# Nanobody design against an archaeal DUF371 domain-containing protein

Target, a DUF371 domain-containing protein from Archaea: MEFVIHAKGHENVRALHKTTLEITKETYLTPRGDCIIGVSADKSMQDFPEEFKEKIRKSKRIIVEIEVEGIKDVVIGRGDERLILSHPTDIVIRKSDFICPRTLMIKANKGAKDINREIVEKLKNGANLTFRIIVE

Starting nanobody, numbered sequentially along the chain: EVQLVESGGGLVQAGGSLGLSCSASGLTYRIIIAGWYRQAPGKQREFVARITSEGSTRYADTVKGRFTISRDNAKNTVYLQMNSLKPEDTAVYYCSSWTEDSRQYWGQGTLVTVSS

Backbone model:
């Protein structure tokens, strides 16, 4: 089961946060938002079908494919029955096990700092981003 | 050291079929995504197909219904069956795989030429 979100880069994308990675529907980004790799997302977790939310919560492996201008990176994490999956704008991948309304998945193997720097450079130039969530 | 080796490329007439394979060796971590890209002369490399370790597939629109990706997890091998080939399918085909630690590996490529 897959869900696709389209977002955009921003000149202030830094992608330096060690333990989290974020996309948001918000259009605004300052350099302090160093976990954010994409803004102006077309969807949020409010757009998830209820069946998809349940599959996330029960999944031991969630795969996120991040693609920018033909270059792909992959983040792997897990779900948890406590995931809320309700935030209207923000989607956060966490290397920790911290859960809040923004949290998509926990125990991820990458934060923003781990994302391919070629992708990050393209995002600083405003490139389009595809954020594909695969739950198995 | 991880190595991906493609095989099965060659010359085939339009309307024909060809099977590609990609064998992985030197793995420390399990492959969780395996796939194929292609690059025609003078063009950017493009996505063709990928399969996850659980069997979830995705295809480029240009190959849907003609190409089938499959895998043999025991052999660490991914296959691309290409049917109803067109001259536009002429390209170097690259295998690419992602391991559980989210590292990506590439093969050297195999040339597929589809003649009219």
């Amino acid at each position: 089961m897959e869900f696709v979100i389209h977002a955009k880069g921003h000149e202030n994308v830094r992608a330096l946060h060690k333990t989290t990675l974020e996309i948001t529907k918000e259009t605004y980004l300052t350099p302090r938002g160093d976990c954010i790799i994409g803004v102006s997302a077309d969807k949020s977790m409010q757009d998830f079908p209820e069946e998809f939310k349940e599959k996330i919560r029960k999944s031991k492996r969630i795969i996120v494919e991040i693609e920018v201008e033909g270059i792909k990176d992959v983040v792997i994490g897990r779900g948890d029955e406590r995931l809320i999956l309700s935030h209207p704008t923000d989607i956060v991948i966490r290397k920790s096990d911290f859960i809040c309304p923004r949290t998509l998945m926990i125990k991820a193997n990458k934060g923003a700092k781990d994302i391919n720097r070629e992708i990050v450079e393209k995002l600083k130039n405003g490139a389009n981003l595809t954020f594909r969530i695969i739950v198995e | 050291e991880v190595q991906l080796v493609e095989s099965g490329g060659g010359l085939v007439q339009a309307g024909g079929s060809l099977g590609l394979s990609c064998s992985a060796s030197g793995l420390t971590y399990r492959i969780i995504i395996a796939g194929w890209y292609r690059q025609a002369p003078g063009k950017q490399r493009e996505f063709v197909a990928r399969i996850t370790s659980e069997g979830s597939t995705r295809y480029a629109d240009t190959v849907k219904g003609r190409f089938t990706i499959s895998r043999d997890n025991a052999k660490n091998t991914v296959y691309l069956q290409m049917n109803s080939l067109k001259p536009e399918d002429t390209a170097v085909y690259y295998c690419s795989s992602w391991t559980e630690d989210s590292r990506q590996y590439w093969g050297q490529g195999t040339l597929v030429t589809v003649s009219s």

All structures and binding effects described here were computed, not measured.

## 1. I33F and E54G

The first reference was the starting nanobody, whose Ile33 in CDR1 packed against target Glu65 and Val74 and whose Glu54 in CDR2 rested on target Glu136. Replacing them with phenylalanine and glycine gave a large predicted loss. Phe33 additionally reached target Ile63, and the Gly54 backbone hydrogen-bonded to Glu136. In CDR3, however, binder Ser102 lost its contacts with target Val74 and Lys110, which may have outweighed these additions.

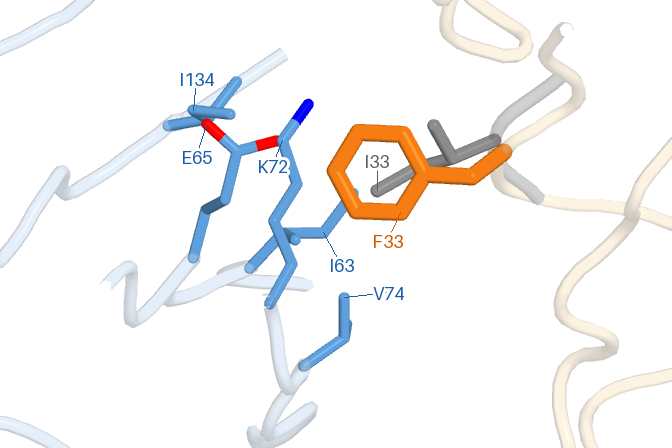
I33F near target Ile63, Glu65 and Val74, with the old side chain gray, the new one orange and target residues blue. Throughout, dashed lines are the polar contacts of just the one model drawn; some don't hold up in repeat predictions, and the text doesn't count them.

## 2. I33L and E54T

Binder Ile33, beside target Glu65 and Val74, became leucine, while Glu54, against target Glu136, became threonine. The design was expected to be a weaker binder. Both new residues kept the original packing partners. Binder Ser53 gained a hydrogen bond to Glu136, but Thr52 stopped packing there and Ser102 lost its backbone bond to target Lys110, suggesting a small, unfavorable shift in fit.

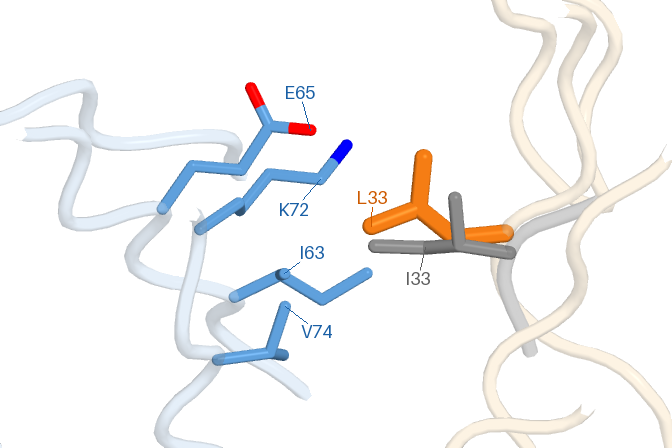
I33L with target Ile63, Glu65, Lys72 and Val74.

## 3. W98L and S102W

Both replacements lay in CDR3. Trp98 covered target strand residues Lys72, Asp73 and Val74, and Ser102 hydrogen-bonded to target Asn109, Lys110 and the Val74 backbone. Predicted affinity decreased sharply, and the complex could not be modelled reliably. Leucine may have covered too little of the strand, or tryptophan may have crowded the space around position 102.

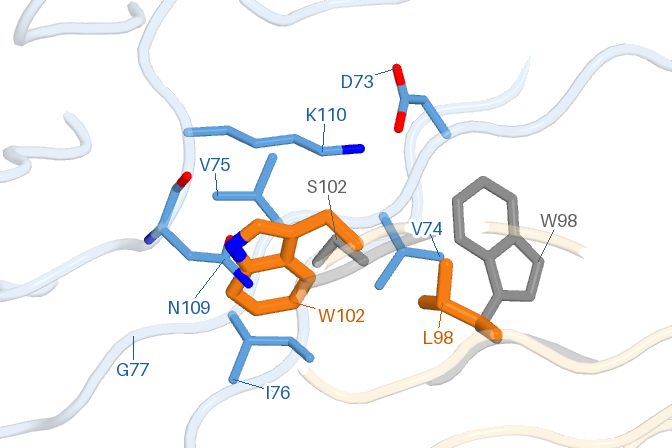
W98L and S102W near target Asp73, Val74, Asn109 and Lys110.

## 4. I33L and W98Y

Leucine replaced binder Ile33, which touched target Glu65 and Val74, and tyrosine replaced Trp98, which lay across target Lys72 to Val74. This design scored far below the reference. Leu33 kept only Val74, Tyr98 moved toward target Val74 and Ile76, and binder Ser102 lost its hydrogen bonds. New framework contacts, including binder Phe47 on target Lys72, suggested that the nanobody had shifted, perhaps because the smaller ring held the strand differently.

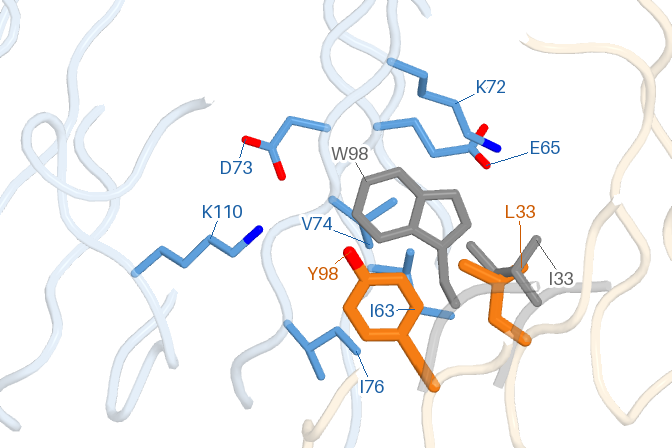
W98Y and I33L with target Glu65, Lys72, Asp73, Val74 and Ile76.

## 5. I33E and S56K

Binder Ile33 packed on target Glu65 and Val74, and Ser56 in CDR2 hydrogen-bonded to target Glu2. Making them glutamate and lysine was predicted to weaken binding greatly, leaving no dependable pose. A carboxylate between acidic Glu65 and nonpolar Val74 was a plausible cause, although the lysine could also have contributed.

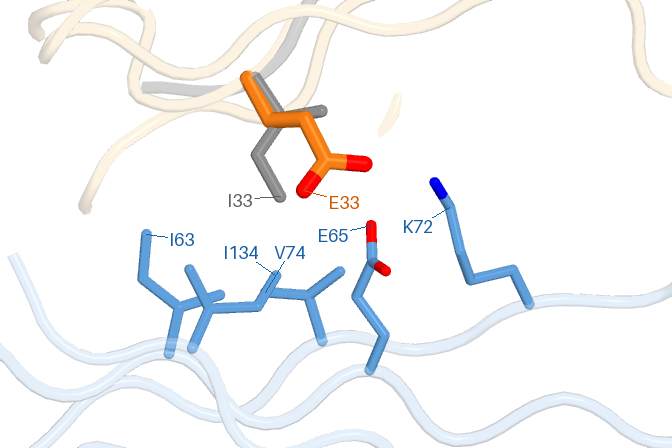
I33E near target Ile63, Glu65 and Val74.

## 6. I33F and S102G

Phenylalanine at binder position 33, beside target Glu65 and Val74, was paired with removal of the Ser102 side chain, which hydrogen-bonded to target Asn109 and the Val74 backbone. Predicted affinity increased, and this design became the reference. Phe33 extended its packing to target Ile63 and Lys72, binder Thr52 also reached Ile63, and Gly102 kept the backbone bond to target Lys110. Since I33F also appeared in design 1, its value probably depended on its partner; glycine may have let CDR3 sit close despite the larger ring.

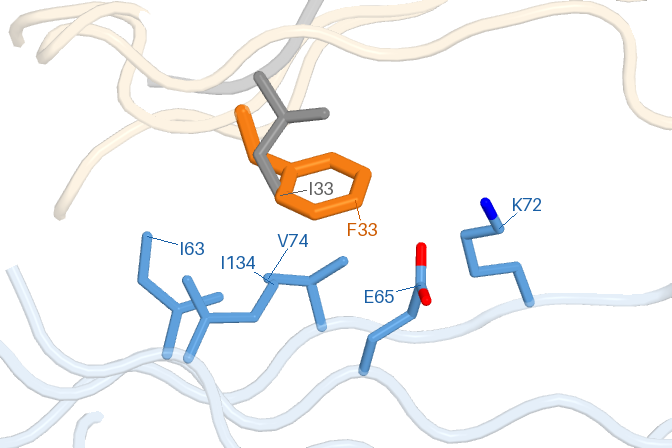
I33F with target Ile63, Glu65, Lys72 and Val74.

## 7. W98N and E100N

Two CDR3 residues became asparagine: Trp98, which packed along target Lys72 to Val74, and Glu100, whose backbone hydrogen-bonded to target Asn109. The result was a large predicted loss with an uncertain binding position. Removing the broad indole surface probably contributed, possibly compounded by the lost negative charge near a basic part of the target.

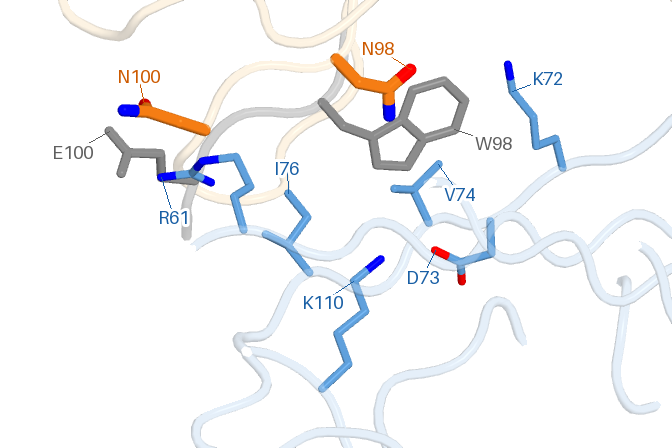
W98N and E100N near target Arg61, Lys72, Val74 and Lys110.

## 8. F33L and S56N

Binder Phe33, in contact with target Ile63, Glu65, Lys72 and Val74, was reduced to leucine. Ser56, by now only grazing target Glu2, Ile134 and Glu136, became asparagine. The design was expected to be a stronger binder and took over as the reference. Leu33 packed only on Glu65 and Asn56 remained peripheral, so the contacts did not explain the gain. Leu33 had accompanied losses in designs 2 and 4, again suggesting dependence on the surrounding sequence.

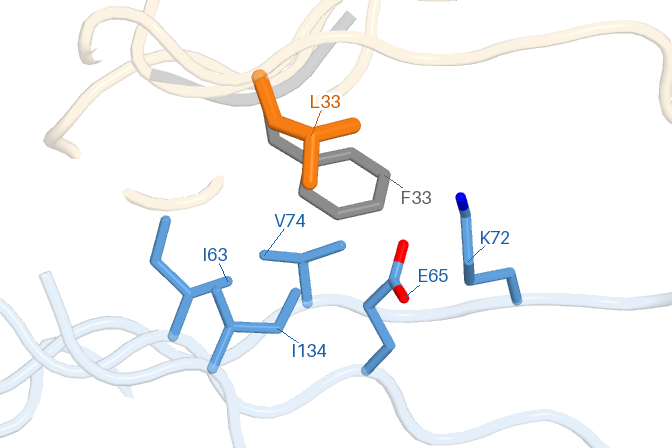
F33L with target Ile63, Glu65, Lys72 and Val74.

## 9. E54G and T57I

In CDR2, Glu54 formed a salt bridge with target Arg61 and packed on target Glu136, whereas Thr57 had no lasting target contact. With glycine and isoleucine in their places, the design scored above the reference and replaced it. The Gly54 backbone hydrogen-bonded to Glu136, Ile57 made no consistent contact, and binder Arg50 lost its salt bridge to target Glu2. Removing an acid beside Glu136 may have helped, but E54G was also part of design 1, and an indirect effect of Ile57 could not be excluded.

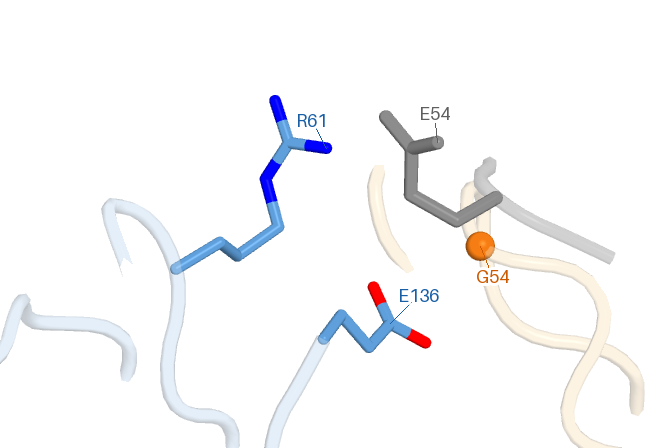
E54G with target Arg61 and Glu136.

## 10. S53W and G102L

Tryptophan replaced binder Ser53, which hydrogen-bonded to target Arg61, and leucine replaced Gly102, whose backbone bonded to target Lys110. Predicted affinity fell steeply, and no reliable complex emerged. Both replacements added bulk where a small residue had approached the target closely, so either could have caused crowding.

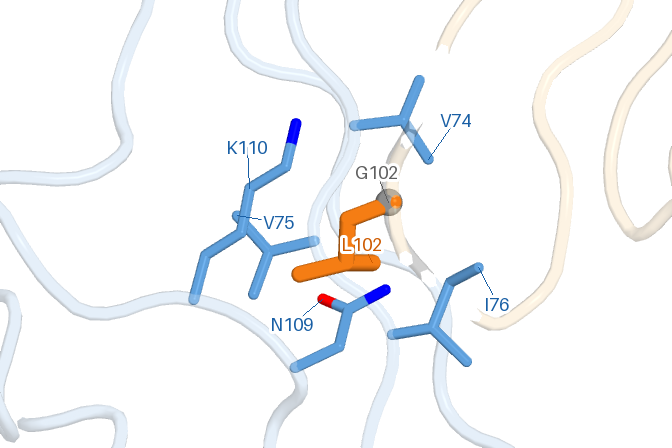
G102L near target Val74, Ile76, Asn109 and Lys110.

## 11. T52H and G102W

Binder Thr52 in CDR2, which packed on target Ile63 and hydrogen-bonded to target Glu136, became histidine. Gly102, next to target Lys110, became tryptophan. The pair was predicted to weaken binding severely, and the pose was unresolved. As in design 3, tryptophan may not have fitted at 102, while histidine may have been unable to reproduce threonine's compact mix of methyl and hydroxyl groups.

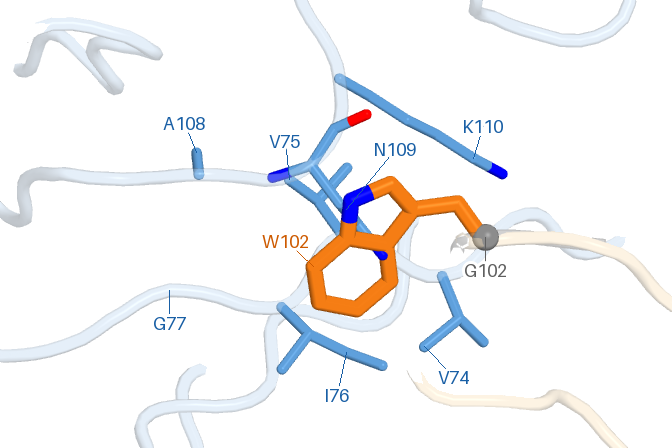
G102W near target Val74, Ile76, Asn109 and Lys110.

## 12. N56Q and D101V

Binder Asn56, now resting on target Ile134, was lengthened to glutamine, and Asp101 in CDR3, which only brushed target Asn109, became valine. Predicted affinity was essentially unchanged, and the reference was retained. Gln56 added hydrogen bonds to target Glu136 and the backbones of Met1 and Val135, while Val101 stayed marginal. Bonds at the target's chain ends may have offered little advantage over bonds to water.

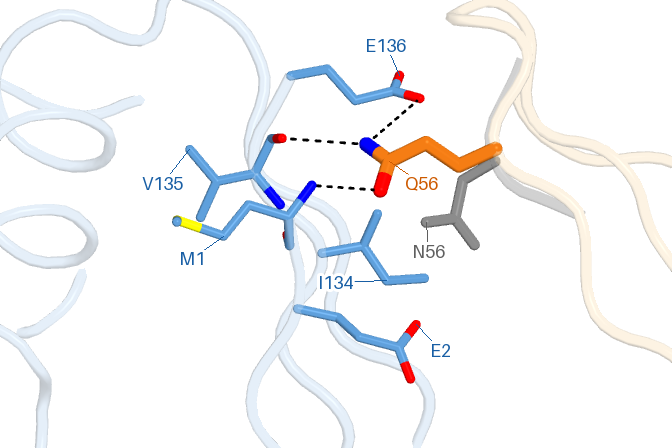
N56Q with target Met1, Ile134, Val135 and Glu136.

## 13. T52Y and W98V

Tyrosine replaced binder Thr52, which contacted target Ile63 and Glu136, and valine replaced Trp98 over target Lys72 to Val74. A much weaker binder was expected, with no well-defined placement. The design probably crowded a compact CDR2 site, stripped packing from CDR3, or both.

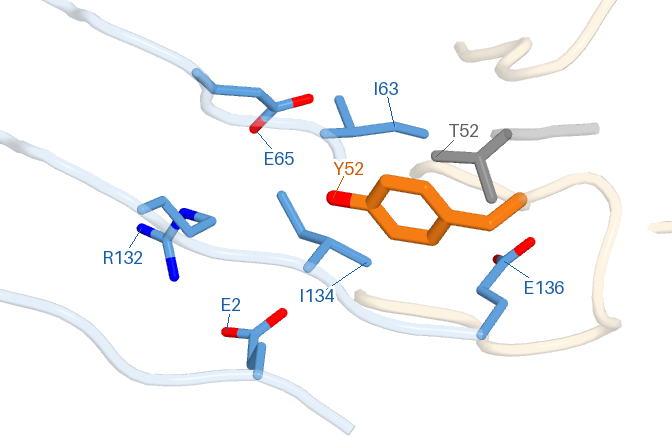
T52Y near target Ile63, Ile134 and Glu136.

## 14. L33Y and W98N

Binder Leu33, packed on target Glu65, became tyrosine, and Trp98, spanning target Lys72 to Val74, became asparagine. The design scored below the reference. Tyr33 hydrogen-bonded to Glu65 and reached Val74, and binder Arg50 and Arg58 gained salt bridges to target Glu2 and Glu65, respectively. Asn98 touched only Val74. Unlike design 7, this one kept a defined pose, but the new polar contacts apparently did not make up for the missing indole.

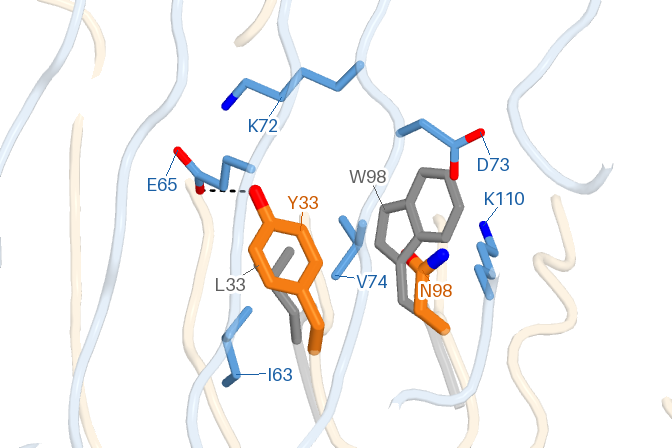
L33Y and W98N with target Glu65, Lys72, Asp73 and Val74.

## 15. S53T and G55L

In CDR2, Ser53 hydrogen-bonded to target Arg61, and Gly55 lay at the fringe of target Glu136. Threonine and leucine at these positions scored about level with the reference and were not carried forward. Thr53 packed on Arg61 instead of bonding to it, Leu55 made scant contact, and binder Arg50 regained its bridge to target Glu2. This edge of the loop appeared to tolerate some added bulk.

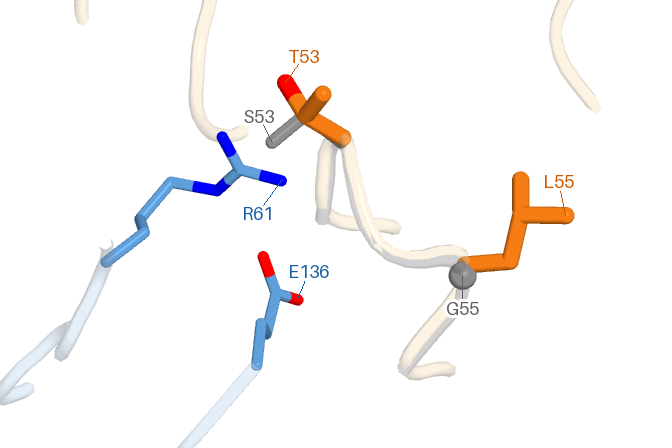
S53T and G55L with target Arg61 and Glu136.

## 16. I32F and G102E

Binder Ile32 in CDR1 packed against target Arg61, Ile63 and Ile76, and Gly102 made its backbone bond to target Lys110. Introducing phenylalanine and glutamate produced a large predicted loss and no trustworthy pose. Although glutamate could complement the lysine's charge, there may have been no room for it. The aromatic ring may equally have disturbed the fit between the target's two isoleucines.

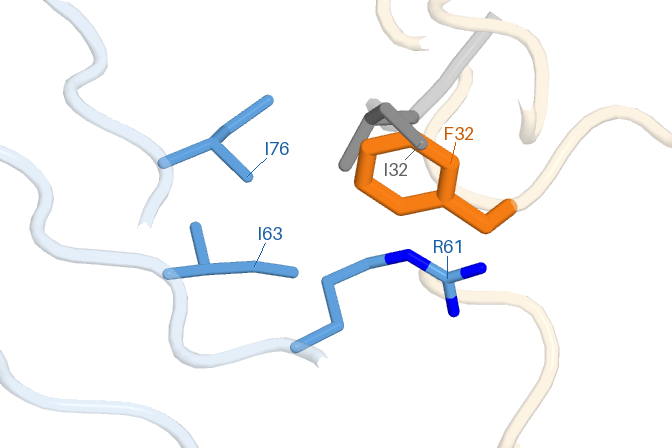
I32F with target Arg61, Ile63 and Ile76.

## 17. R50Q and G102R

Glutamine replaced Arg50 in CDR2, which formed a salt bridge with target Glu65 but also lay near the like charges of target Lys72 and Arg132. Arginine replaced binder Gly102 beside target Lys110. Predicted affinity dropped markedly, and the nanobody could not be placed with confidence. Any relief of repulsion at 50 was probably outweighed by losing the salt bridge or by putting a long cation next to Lys110.

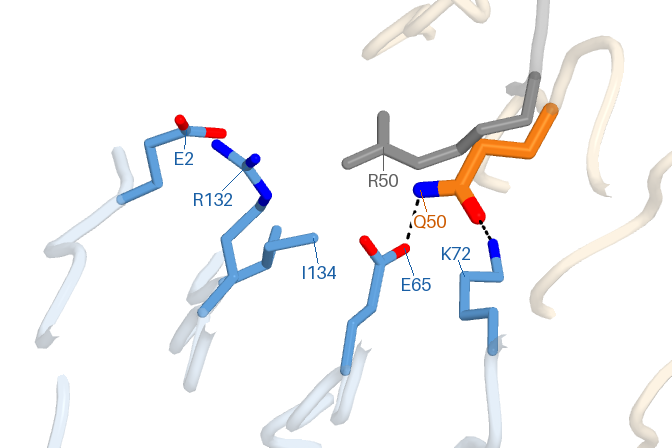
R50Q near target Glu65, Lys72 and Arg132.

## 18. I32R and G54S

Binder Ile32, against target Arg61, Ile63 and Ile76, became arginine, and Gly54, bonded through its backbone to target Glu136, became serine. These replacements were predicted to weaken binding, and the reference stood. Ser54 added a side-chain hydrogen bond and packing with Glu136. Arg32, however, kept only the Ile76 packing and brought positive charge close to Arg61, making it the likelier source of the loss.

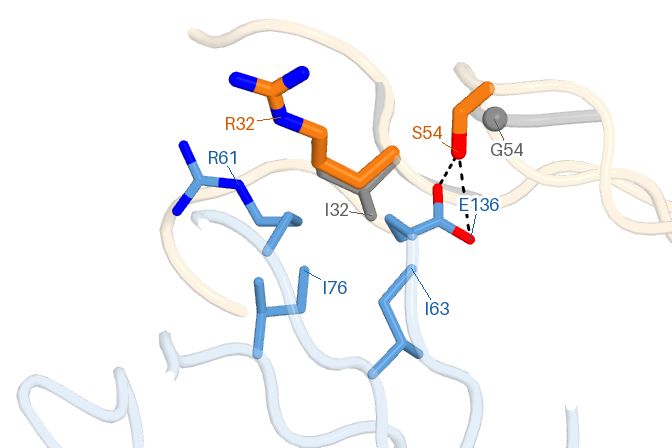
I32R and G54S with target Arg61, Ile63, Ile76 and Glu136.

## Final design and target preferences

Design 9 was the best overall, carrying I33L, E54G, S56N, T57I and S102G. It was expected to be a much stronger binder than the starting nanobody, and its interface was modelled with confidence.

Final sequence: EVQLVESGGGLVQAGGSLGLSCSASGLTYRIILAGWYRQAPGKQREFVARITSGGNIRYADTVKGRFTISRDNAKNTVYLQMNSLKPEDTAVYYCSSWTEDGRQYWGQGTLVTVSS

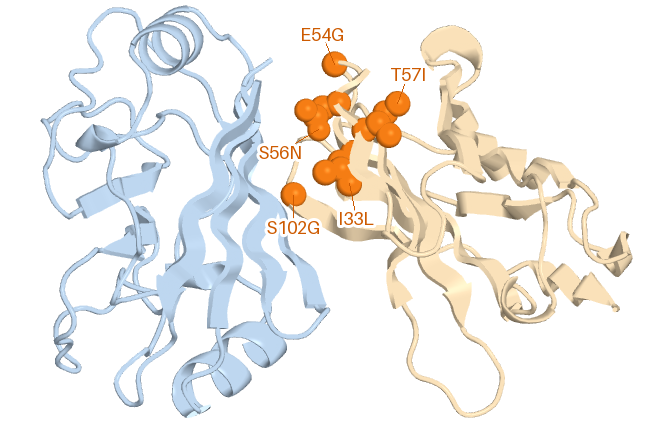
The final complex, with the target pale blue, the binder pale orange and side chains that differ from the start shown as orange spheres.

Because replacements came in pairs, preferences at single positions remained inferences. The predictions favored tryptophan at binder position 98, covering target Lys72 to Val74, and glycine at 102, allowing a close backbone approach to target Lys110. Every design that replaced Trp98 or put a large residue at 102 scored below its reference.

In CDR1, the predictions favored isoleucine at 32 against target Ile63 and Ile76, and a nonpolar residue at 33, with the choice depending on context. In CDR2, the favored arrangement kept Arg50 and Arg58 paired with target Glu65 and Glu67, and compact residues at 52 to 54 facing target Ile63, Arg61 and Glu136. Binder positions 55, 56 and 101 appeared more permissive, although extra hydrogen bonds at the rim brought no predicted gain.

The predictions argued against rings at 32 or 52, tryptophan at 53, an acid at 33 and added positive charge beside target Arg61 or Lys110. Overall, they favored a close fit to the target's strands over simply adding contacts.